# Fitting a minibinder to a bacterial RNA 2',3'-cyclic phosphodiesterase

The site on this bacterial RNA 2',3'-cyclic phosphodiesterase mixes arginines with aromatic rings, prolines and a few acidic residues. A binder has to cover the nonpolar patches while satisfying the charged and polar groups between them. All structures and binding outcomes here came from prediction, and none was measured.

Target sequence: MRMANVRTFIAVNLGSSLHEKLAEVLEKFASSKASVKWVTPENAHLTLKFLGNVEESRLPDVSAACKRAVQGSKPVDIEVRAVGCFPTMKRPRVVWLGIQKGADELKELQHKVEAELERVGFPREDREFKAHLTIGRVKGQQGLSRLCQLIEAERGIFIGPMCVEKISIMKSQLRPAGPIYTELEAIPLE

Starting binder, 64 residues: MTEEEREEKIRRIAREMYEVYKEAGGDLELLKEYIYYSYKMNPDVDVDKEEIRRAYKLFLEMIK

The predicted pose of the binder on its target:
Amino acid sequence: MRMANVRTFIAVNLGSSLHEKLAEVLEKFASSKASVKWVTPENAHLTLKFLGNVEESRLPDVSAACKRAVQGSKPVDIEVRAVGCFPTMKRPRVVWLGIQKGADELKELQHKVEAELERVGFPREDREFKAHLTIGRVKGQQGLSRLCQLIEAERGIFIGPMCVEKISIMKSQLRPAGPIYTELEAIPLE
Amino acid sequence: MTEEEREEKIRRIAREMYEVYKEAGGDLELLKEYIYYSYKMNPDVDVDKEEIRRAYKLFLEMIK
């Protein structure tokens, strides 16, 4: 039997207490009628490491690495705040939410996750981690001027506080209607 | 996916890189930041690391 591959990533999922506020914000931005694929609140997350296709037999190594990575890491109070775009606000292709309070603690946690995963064969990236949540991907030029106006008006938007108490090993299944994310394992912080 | 389909996907991504590069005013660091957050760190995008690497190589040829 061939080895099954699992499209795997390590993430902090948006706390359910923030889902309603994010939905309100997404509805406001969607009023622009811009051609954007918006992320559902249930799928919103902060990616710590994307592993790609991982042989199922290696998932125990991923689990062990993540457990080592969180040793000594306490829960982190964060604030989901600010909205912006990549590459620029004038020509957006990705819409994101920022992390302000707790961003340095998340960066430290991400470095530990990346270091432990490197030891089990997942190379580190050569660019510094910046905590963010992708909330939309632009699919066309319709409505972008109005969308940019709405985003600029809401630049400092406060979505809410949450406590990061775990990291999640996630499975990604890409579908035409959008991704399906499944939590394979939750690994609590100490 | 066939190799021909994969090659066309890679060419499409390279053209996108070129467009982003122009939109960024020829700022290669802004393009690299976009690639990182849009492809490398994003589980909802059907692009693997080898495809990104090949597309970036094509992009570099486009701007020579």
């Amino acid at each position: 039997m061939r080895m099954a591959n699992v499209r795997t990533f390590i993430a902090v999922n948006l706390g359910s207490s923030l889902h309603e506020k994010l939905a309100e914000v997404l509805e406001k931005f969607a009023s622009s009628k811009a051609s954007v694929k918006w992320v559902t609140p249930e799928n919103a997350h902060l990616t710590l490491k994307f592993l790609g296709n991982v042989e199922e037999s290696r998932l125990p190594d991923v689990s062990a690495a993540c457990k080592r990575a969180v040793q000594g890491s306490k829960p982190v109070d964060i604030e989901v705040r600010a909205v912006g775009c990549f590459p620029t606000m004038k020509r957006p292709r990705v819409v994101w939410l920022g992390i302000q309070k707790g961003a340095d603690e998340l960066k430290e946690l991400q470095h530990k996750v990346e270091a432990e995963l490197e030891r089990v064969g997942f190379p580190r990236e050569d660019r510094e981690f910046k905590a963010h949540l992708t909330i939309g991907r632009v699919k066309g030029q319709q409505g972008l001027s109005r969308l940019c106006q709405l985003i600029e008006a809401e630049r400092g938007i406060f979505i809410g506080p949450m406590c990061v108490e775990k990291i999640s090993i996630m499975k990604s299944q890409l579908r035409p209607a959008g991704p399906i994310y499944t939590e394979l394992e939750a690994i609590p912080l100490e | 996916m066939t190799e021909e389909e994969r090659e066309e996907k890679i060419r499409r991504i390279a053209r996108e890189m070129y467009e982003v590069y122009k939109e960024a005013g020829g700022d290669l660091e802004l393009l690299k930041e976009y690639i990182y957050y849009s492809y490398k760190m994003n589980p909802d995008v059907d692009v693997d690391k080898e495809e990104i690497r090949r597309a970036y190589k094509l992009f570099l040829e486009m701007i020579k």

At the start, the binder's helix 1 faced target P87, R91 and R93, and helix 2 ran past target F86 and R127. The loop before helix 3 placed binder P43 against target F9, H45, F50 and Y181. Mutations always refer to the binder, and each variant was built on and compared with the best design so far.

## Helices 2 and 3

L31A/K49Y weakened predicted affinity. Binder K49 had paired with target E125 while sitting near the target's own K49; the tyrosine instead hydrogen-bonded to the backbone of target F50. Position 31 had no steady contact either way, yet helix 1 lost salt bridges to target R93. Trimming the leucine may have disturbed the binder's own packing.

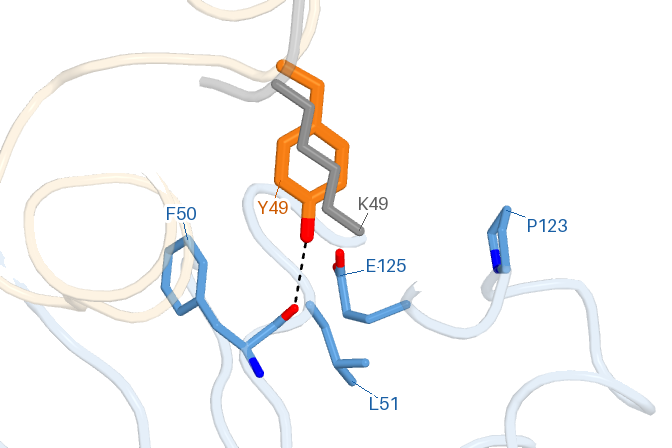
K49Y near target F50 and E125, with the old side chain gray, the new one orange and target residues blue. Only one of the repeated predictions is pictured each time, with dashes for its possible hydrogen bonds; the text counts only contacts that most of the models share.

For S38E/M41E/D48S, predicted affinity fell. Binder E38 replaced a backbone hydrogen bond to target R137 with a salt bridge, and E41 traded one to target T47 for a hydrogen bond to H132. Position 48 stayed out of contact. The new pairings looked reasonable, but packing on target F86 and P87 was lost elsewhere.

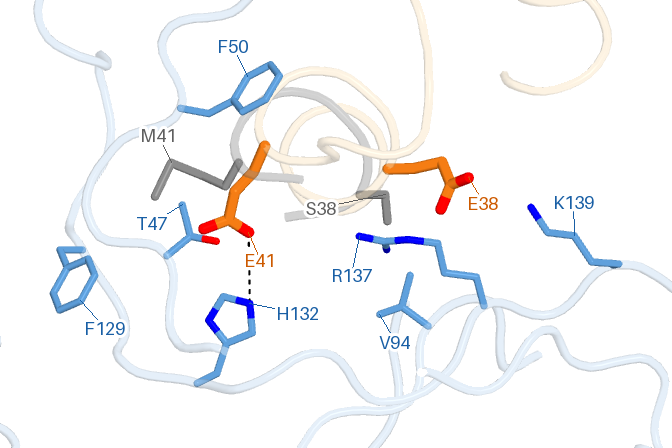
M41E and S38E near target T47, H132 and R137.

With K40R/K49Y, the binder was predicted to bind about as well as before. Binder K40 had only grazed the target, whereas R40 formed a salt bridge with target E125. Y49 gave up its predecessor's bridge to that same glutamate, so the changes may have cancelled. The starting design remained the best so far.

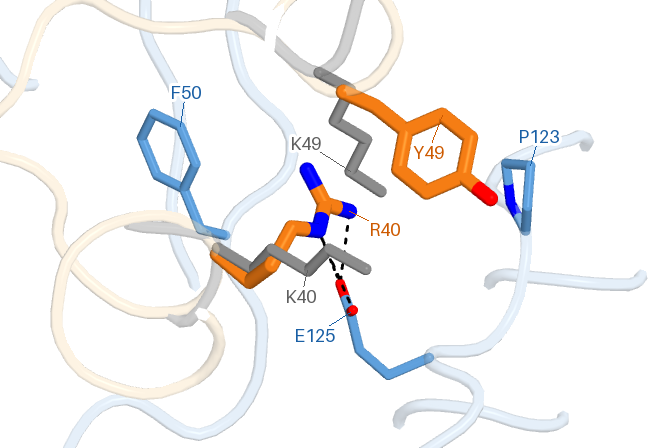
K40R and K49Y near target F50, P123 and E125.

## The loop and its neighbouring helices

Y36Q/K40F/P43K sharply weakened predicted affinity, and no reliable complex emerged. Binder Y36 had rested on target E125 and R127, K40 had been marginal, and P43 had filled the aromatic patch. A lysine there, close to target R7, was plausibly a poor fit, though its effect was not isolated.

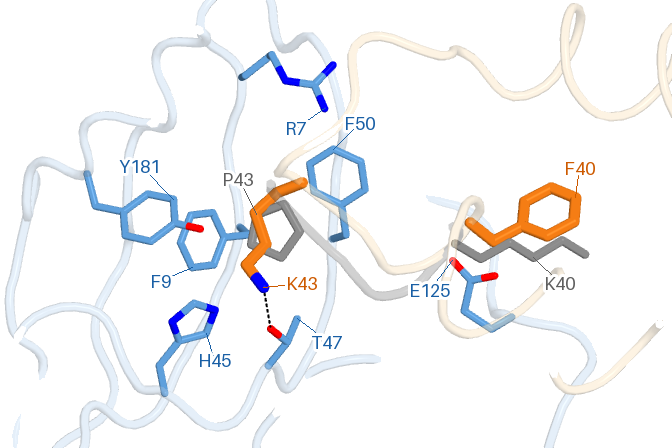
P43K and K40F with target R7, F9, H45, F50 and E125.

For E23Y/K40M/D46L, computed affinity fell steeply. Binder Y23 still lay against target R91 but could not keep the glutamate's salt bridge to R93. M40 remained peripheral, and L46 added packing on target R7 to that on L174. The extra nonpolar contact apparently could not offset the lost bridge and slippage at binder V20, M41 and P43.

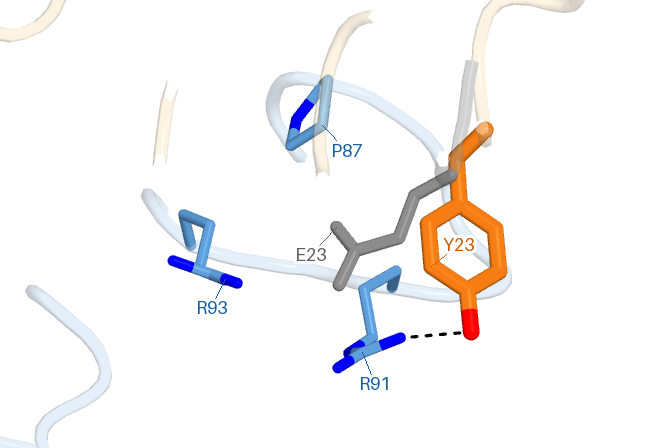
E23Y near target P87, R91 and R93.

Y36R/K40R gave a stronger predicted binder, which became the best design so far. Binder R36 kept the tyrosine's packing on target E125 and R127 and added a hydrogen bond to the R127 backbone, while R40 bridged to E125. Arginine's long stem and hydrogen-bonding tip seemed to suit this partly acidic stretch. K40R had brought no gain alongside K49Y, which hinted at a role for R36 without proving it.

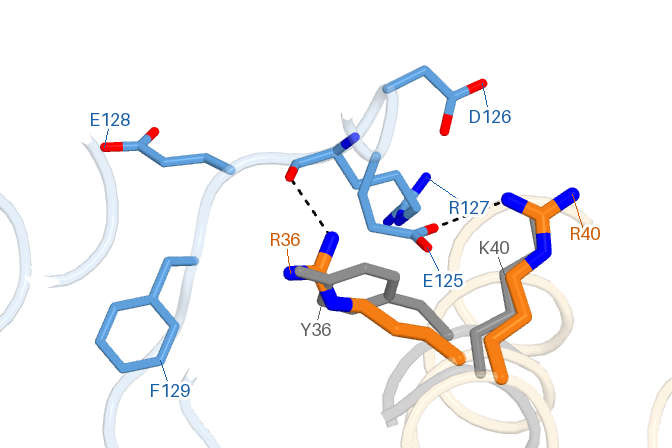
Y36R and K40R beside target E125, D126 and R127.

D44Y/V45I greatly weakened predicted affinity, leaving the binder without a credible placement. Binder D44 had touched target P179 and hydrogen-bonded to Y181, and the backbone of V45 had bonded to target R7. Larger side chains may have crowded this loop, which also lost a negative charge near target R137.

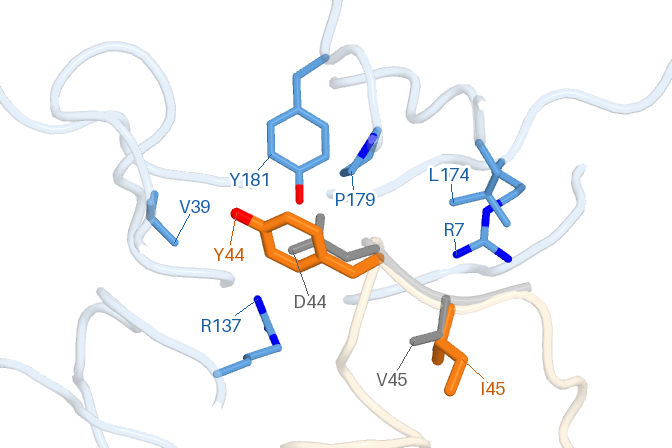
D44Y and V45I near target R7, R137, P179 and Y181.

## Helices 1 and 2 and the arginine-lined edge

For E23W/K32E/E33I, predicted affinity dropped far, and the binding mode became uncertain. Binder E23 had bridged to target R91 and R93, K32 had leaned on R127, and E33 on F86. Replacing the bridging acid with bulky tryptophan was one possible cause among the three.

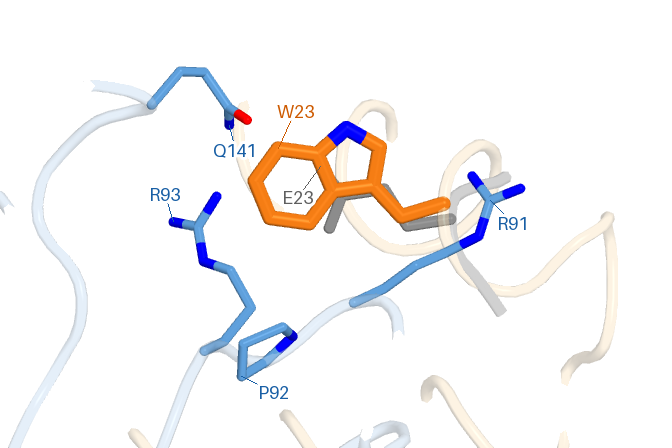
E23W near target R91, R93 and Q141.

Y34M/M41E/K49Y made a much weaker predicted binder. Binder Y34 had packed on target R93 and V94, but M34 found no steady partner. E41 left the methionine's place on target T47 and sat near E125, where like charges would repel. Y49, replacing a barely engaged lysine, reached target F50, while helix 1 lost contacts with R93.

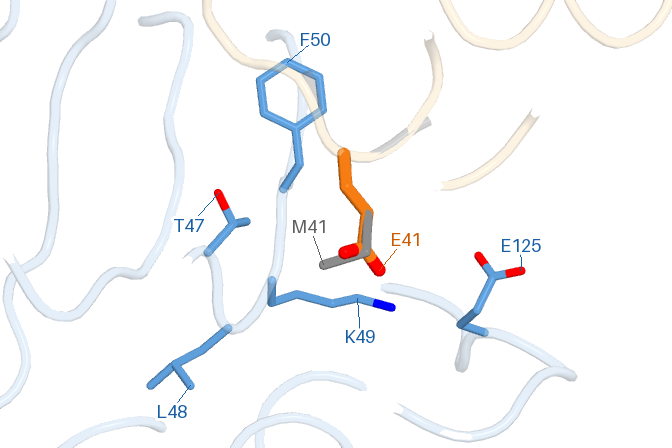
M41E near target T47, F50 and E125.

E33G/Y34M severely weakened predicted affinity, with no dependable docking. The original side chains had covered target F86, R93 and V94. Glycine removed packing surface and may also have loosened helix 2.

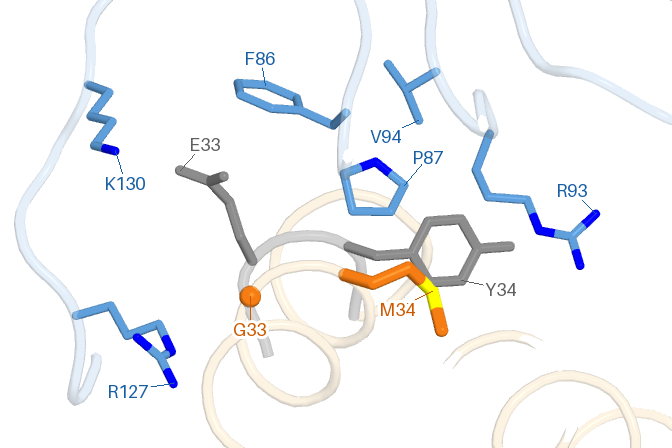
Y34M and E33G near target F86, P87, R93 and V94.

For E23Y/A24R/D44P, computed affinity also fell heavily, and the complex was unresolved. Binder E23 could no longer supply salt bridges, and A24, which had brushed target P87, became a large cation facing a basic surface. Proline removed the side chain that had bonded to target Y181 and probably constrained the loop.

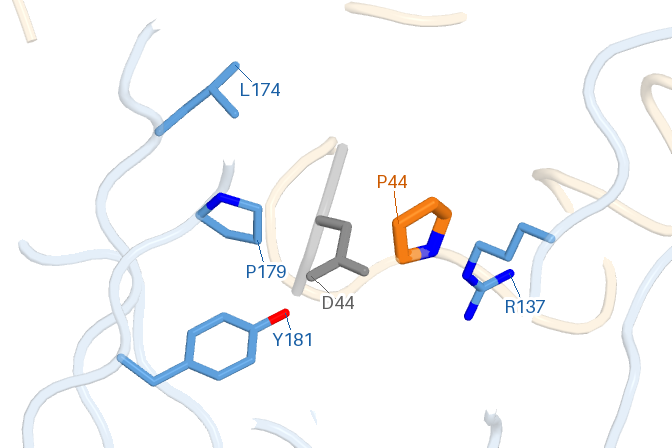
D44P near target R137, P179 and Y181.

With V20L/Y34M/K49Y, the design was predicted to bind more strongly and became the best so far. Binder L20 kept the valine's packing on target R93 but left P87, while M34 shifted from V94 to P87 and retained R93. Y49 made no steady contact. Binder E23 gained hydrogen bonds to target R91 and Q141, although salt bridges from E16 and E23 were lost. Y34M and K49Y had fared badly together with M41E, so their value appeared to depend on context, perhaps on leucine and methionine sharing the stem of R93.

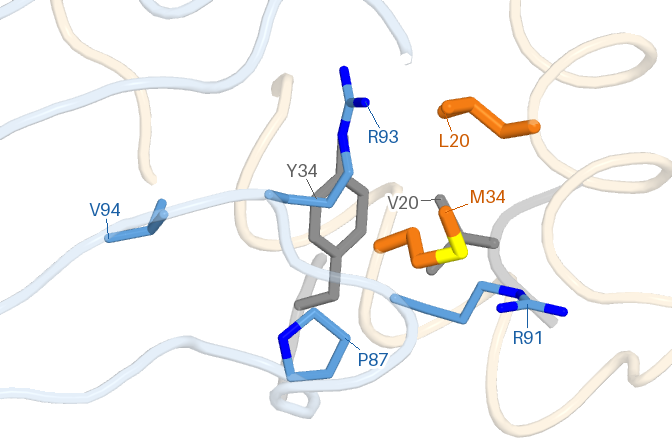
Y34M and V20L near target P87, R91, R93 and V94.

E23P/A24P/E33K strongly weakened predicted affinity. Binder P23 lost all of the glutamate's contacts with target R91, R93 and Q141, and P24 no longer even brushed R91. Consecutive prolines probably distorted helix 1. Binder K33 stayed on target P87, but the charge reversal ended its salt bridge with R127.

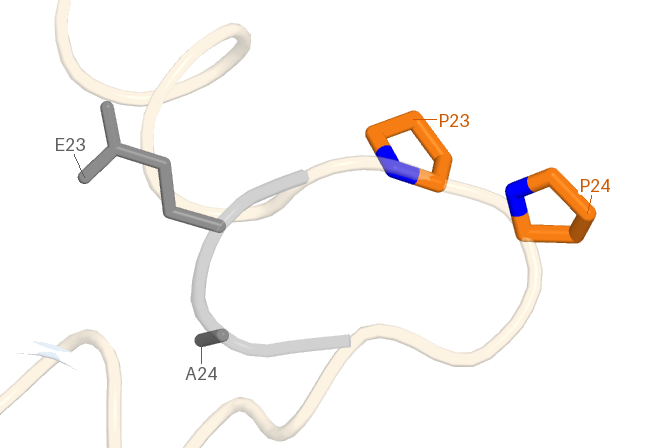
E23P and A24P, with the old binder laid onto the new pose and no target residue close enough to draw.

## The loop and the helical face

For E23A/M41E/P43Q, predicted affinity rose, and this variant became the best design so far. Binder Q43 kept the proline's packing on target F9 and F50, exchanged a backbone bond to S172 for one to R7, and added hydrogen bonds to H45 and T47. Its amide seemed suited to the polar groups among these rings. Binder A23 retained only the backbone bond to target R91, showing that the glutamate was dispensable in this combination. Position 41 stayed marginal. Q43 offered the clearest structural explanation, but was never tested alone.

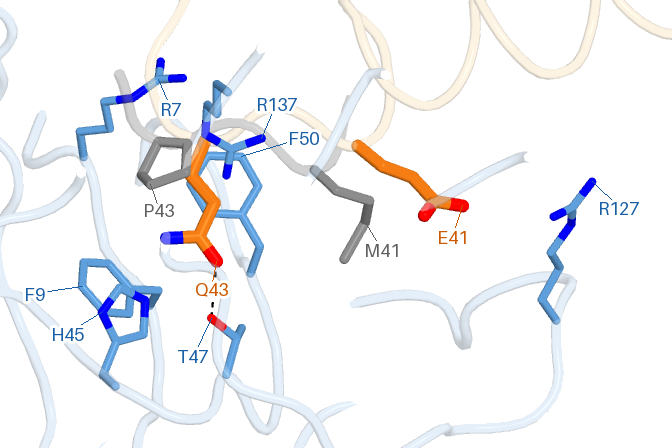
P43Q and M41E near target F9, H45, T47, F50 and R137.

S38Y/D44N/V45I left a far weaker predicted binder with no trustworthy pose. Binder S38 had hydrogen-bonded to target R93, D44 had paired with R137 and Y181, and the V45 backbone had held R7. Asparagine preserved size but removed the charge, while the other mutations added bulk; any could have contributed.

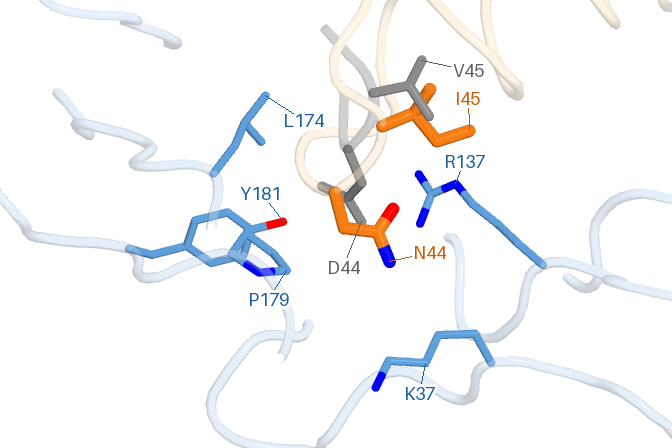
D44N and V45I near target R137, P179 and Y181.

L20E/L30V markedly weakened predicted affinity. Binder E20 replaced packing on target R93 with salt bridges to R91 and R93. The shorter V30 kept target P87 but lost R91, and binder M34 withdrew from both. Here, charge pairing apparently did not make up for lost nonpolar coverage.

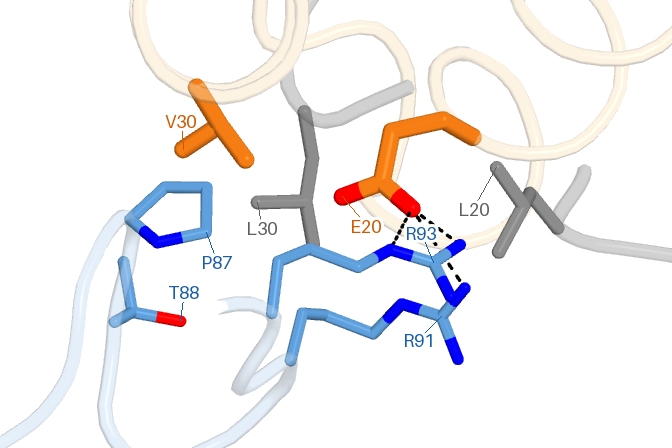
L30V and L20E near target P87, R91 and R93.

## What this target wants from a binder

The best design overall carried V20L/E23A/Y34M/Y36R/K40R/M41E/P43Q/K49Y. It was predicted to bind far better than the start, with a confidently modelled interface.

Final binder: MTEEEREEKIRRIAREMYELYKAAGGDLELLKEMIRYSYRENQDVDVDYEEIRRAYKLFLEMIK

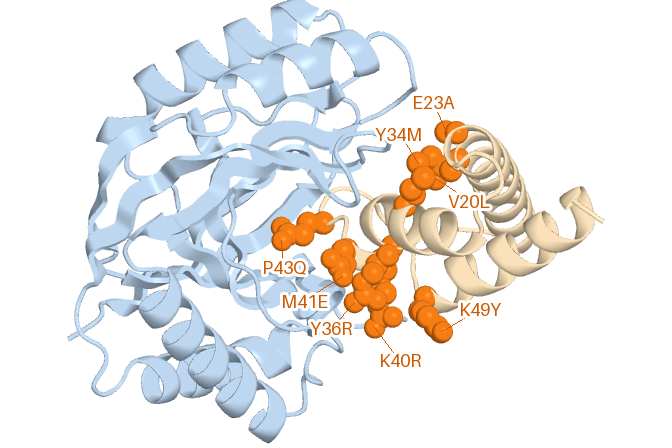
The final complex, with the target pale blue, the binder pale orange and side chains that differ from the start as orange spheres.

The predictions favored nonpolar coverage of target P87, R91 and R93 by binder L20, L30 and M34, with aromatic Y37 on target F86, P87 and V94. Around this patch, binder A23 bonded to target R91 through its backbone, E33 paired with R127, and small, polar S38 bonded to R93. Arginines at binder 36 and 40 suited the target's acidic stretch, both finally pairing with D126.

In the loop, the predictions favored glutamine at binder 43, among target F9, H45, T47 and F50. Binder N42 and D44 engaged target R137, while D46 and the backbones of Q43 and V45 held R7. Every variant that replaced D44 fared far worse, though always with other mutations. Binder positions 41 and 49 contributed little direct contact.

Since mutations always came in groups, the cautions are inferences. The predictions argued against proline or glycine within the helices, aromatics at binder 23, extra bulk at 44 and 45, lysine at 43, and giving up nonpolar packing for new salt bridges.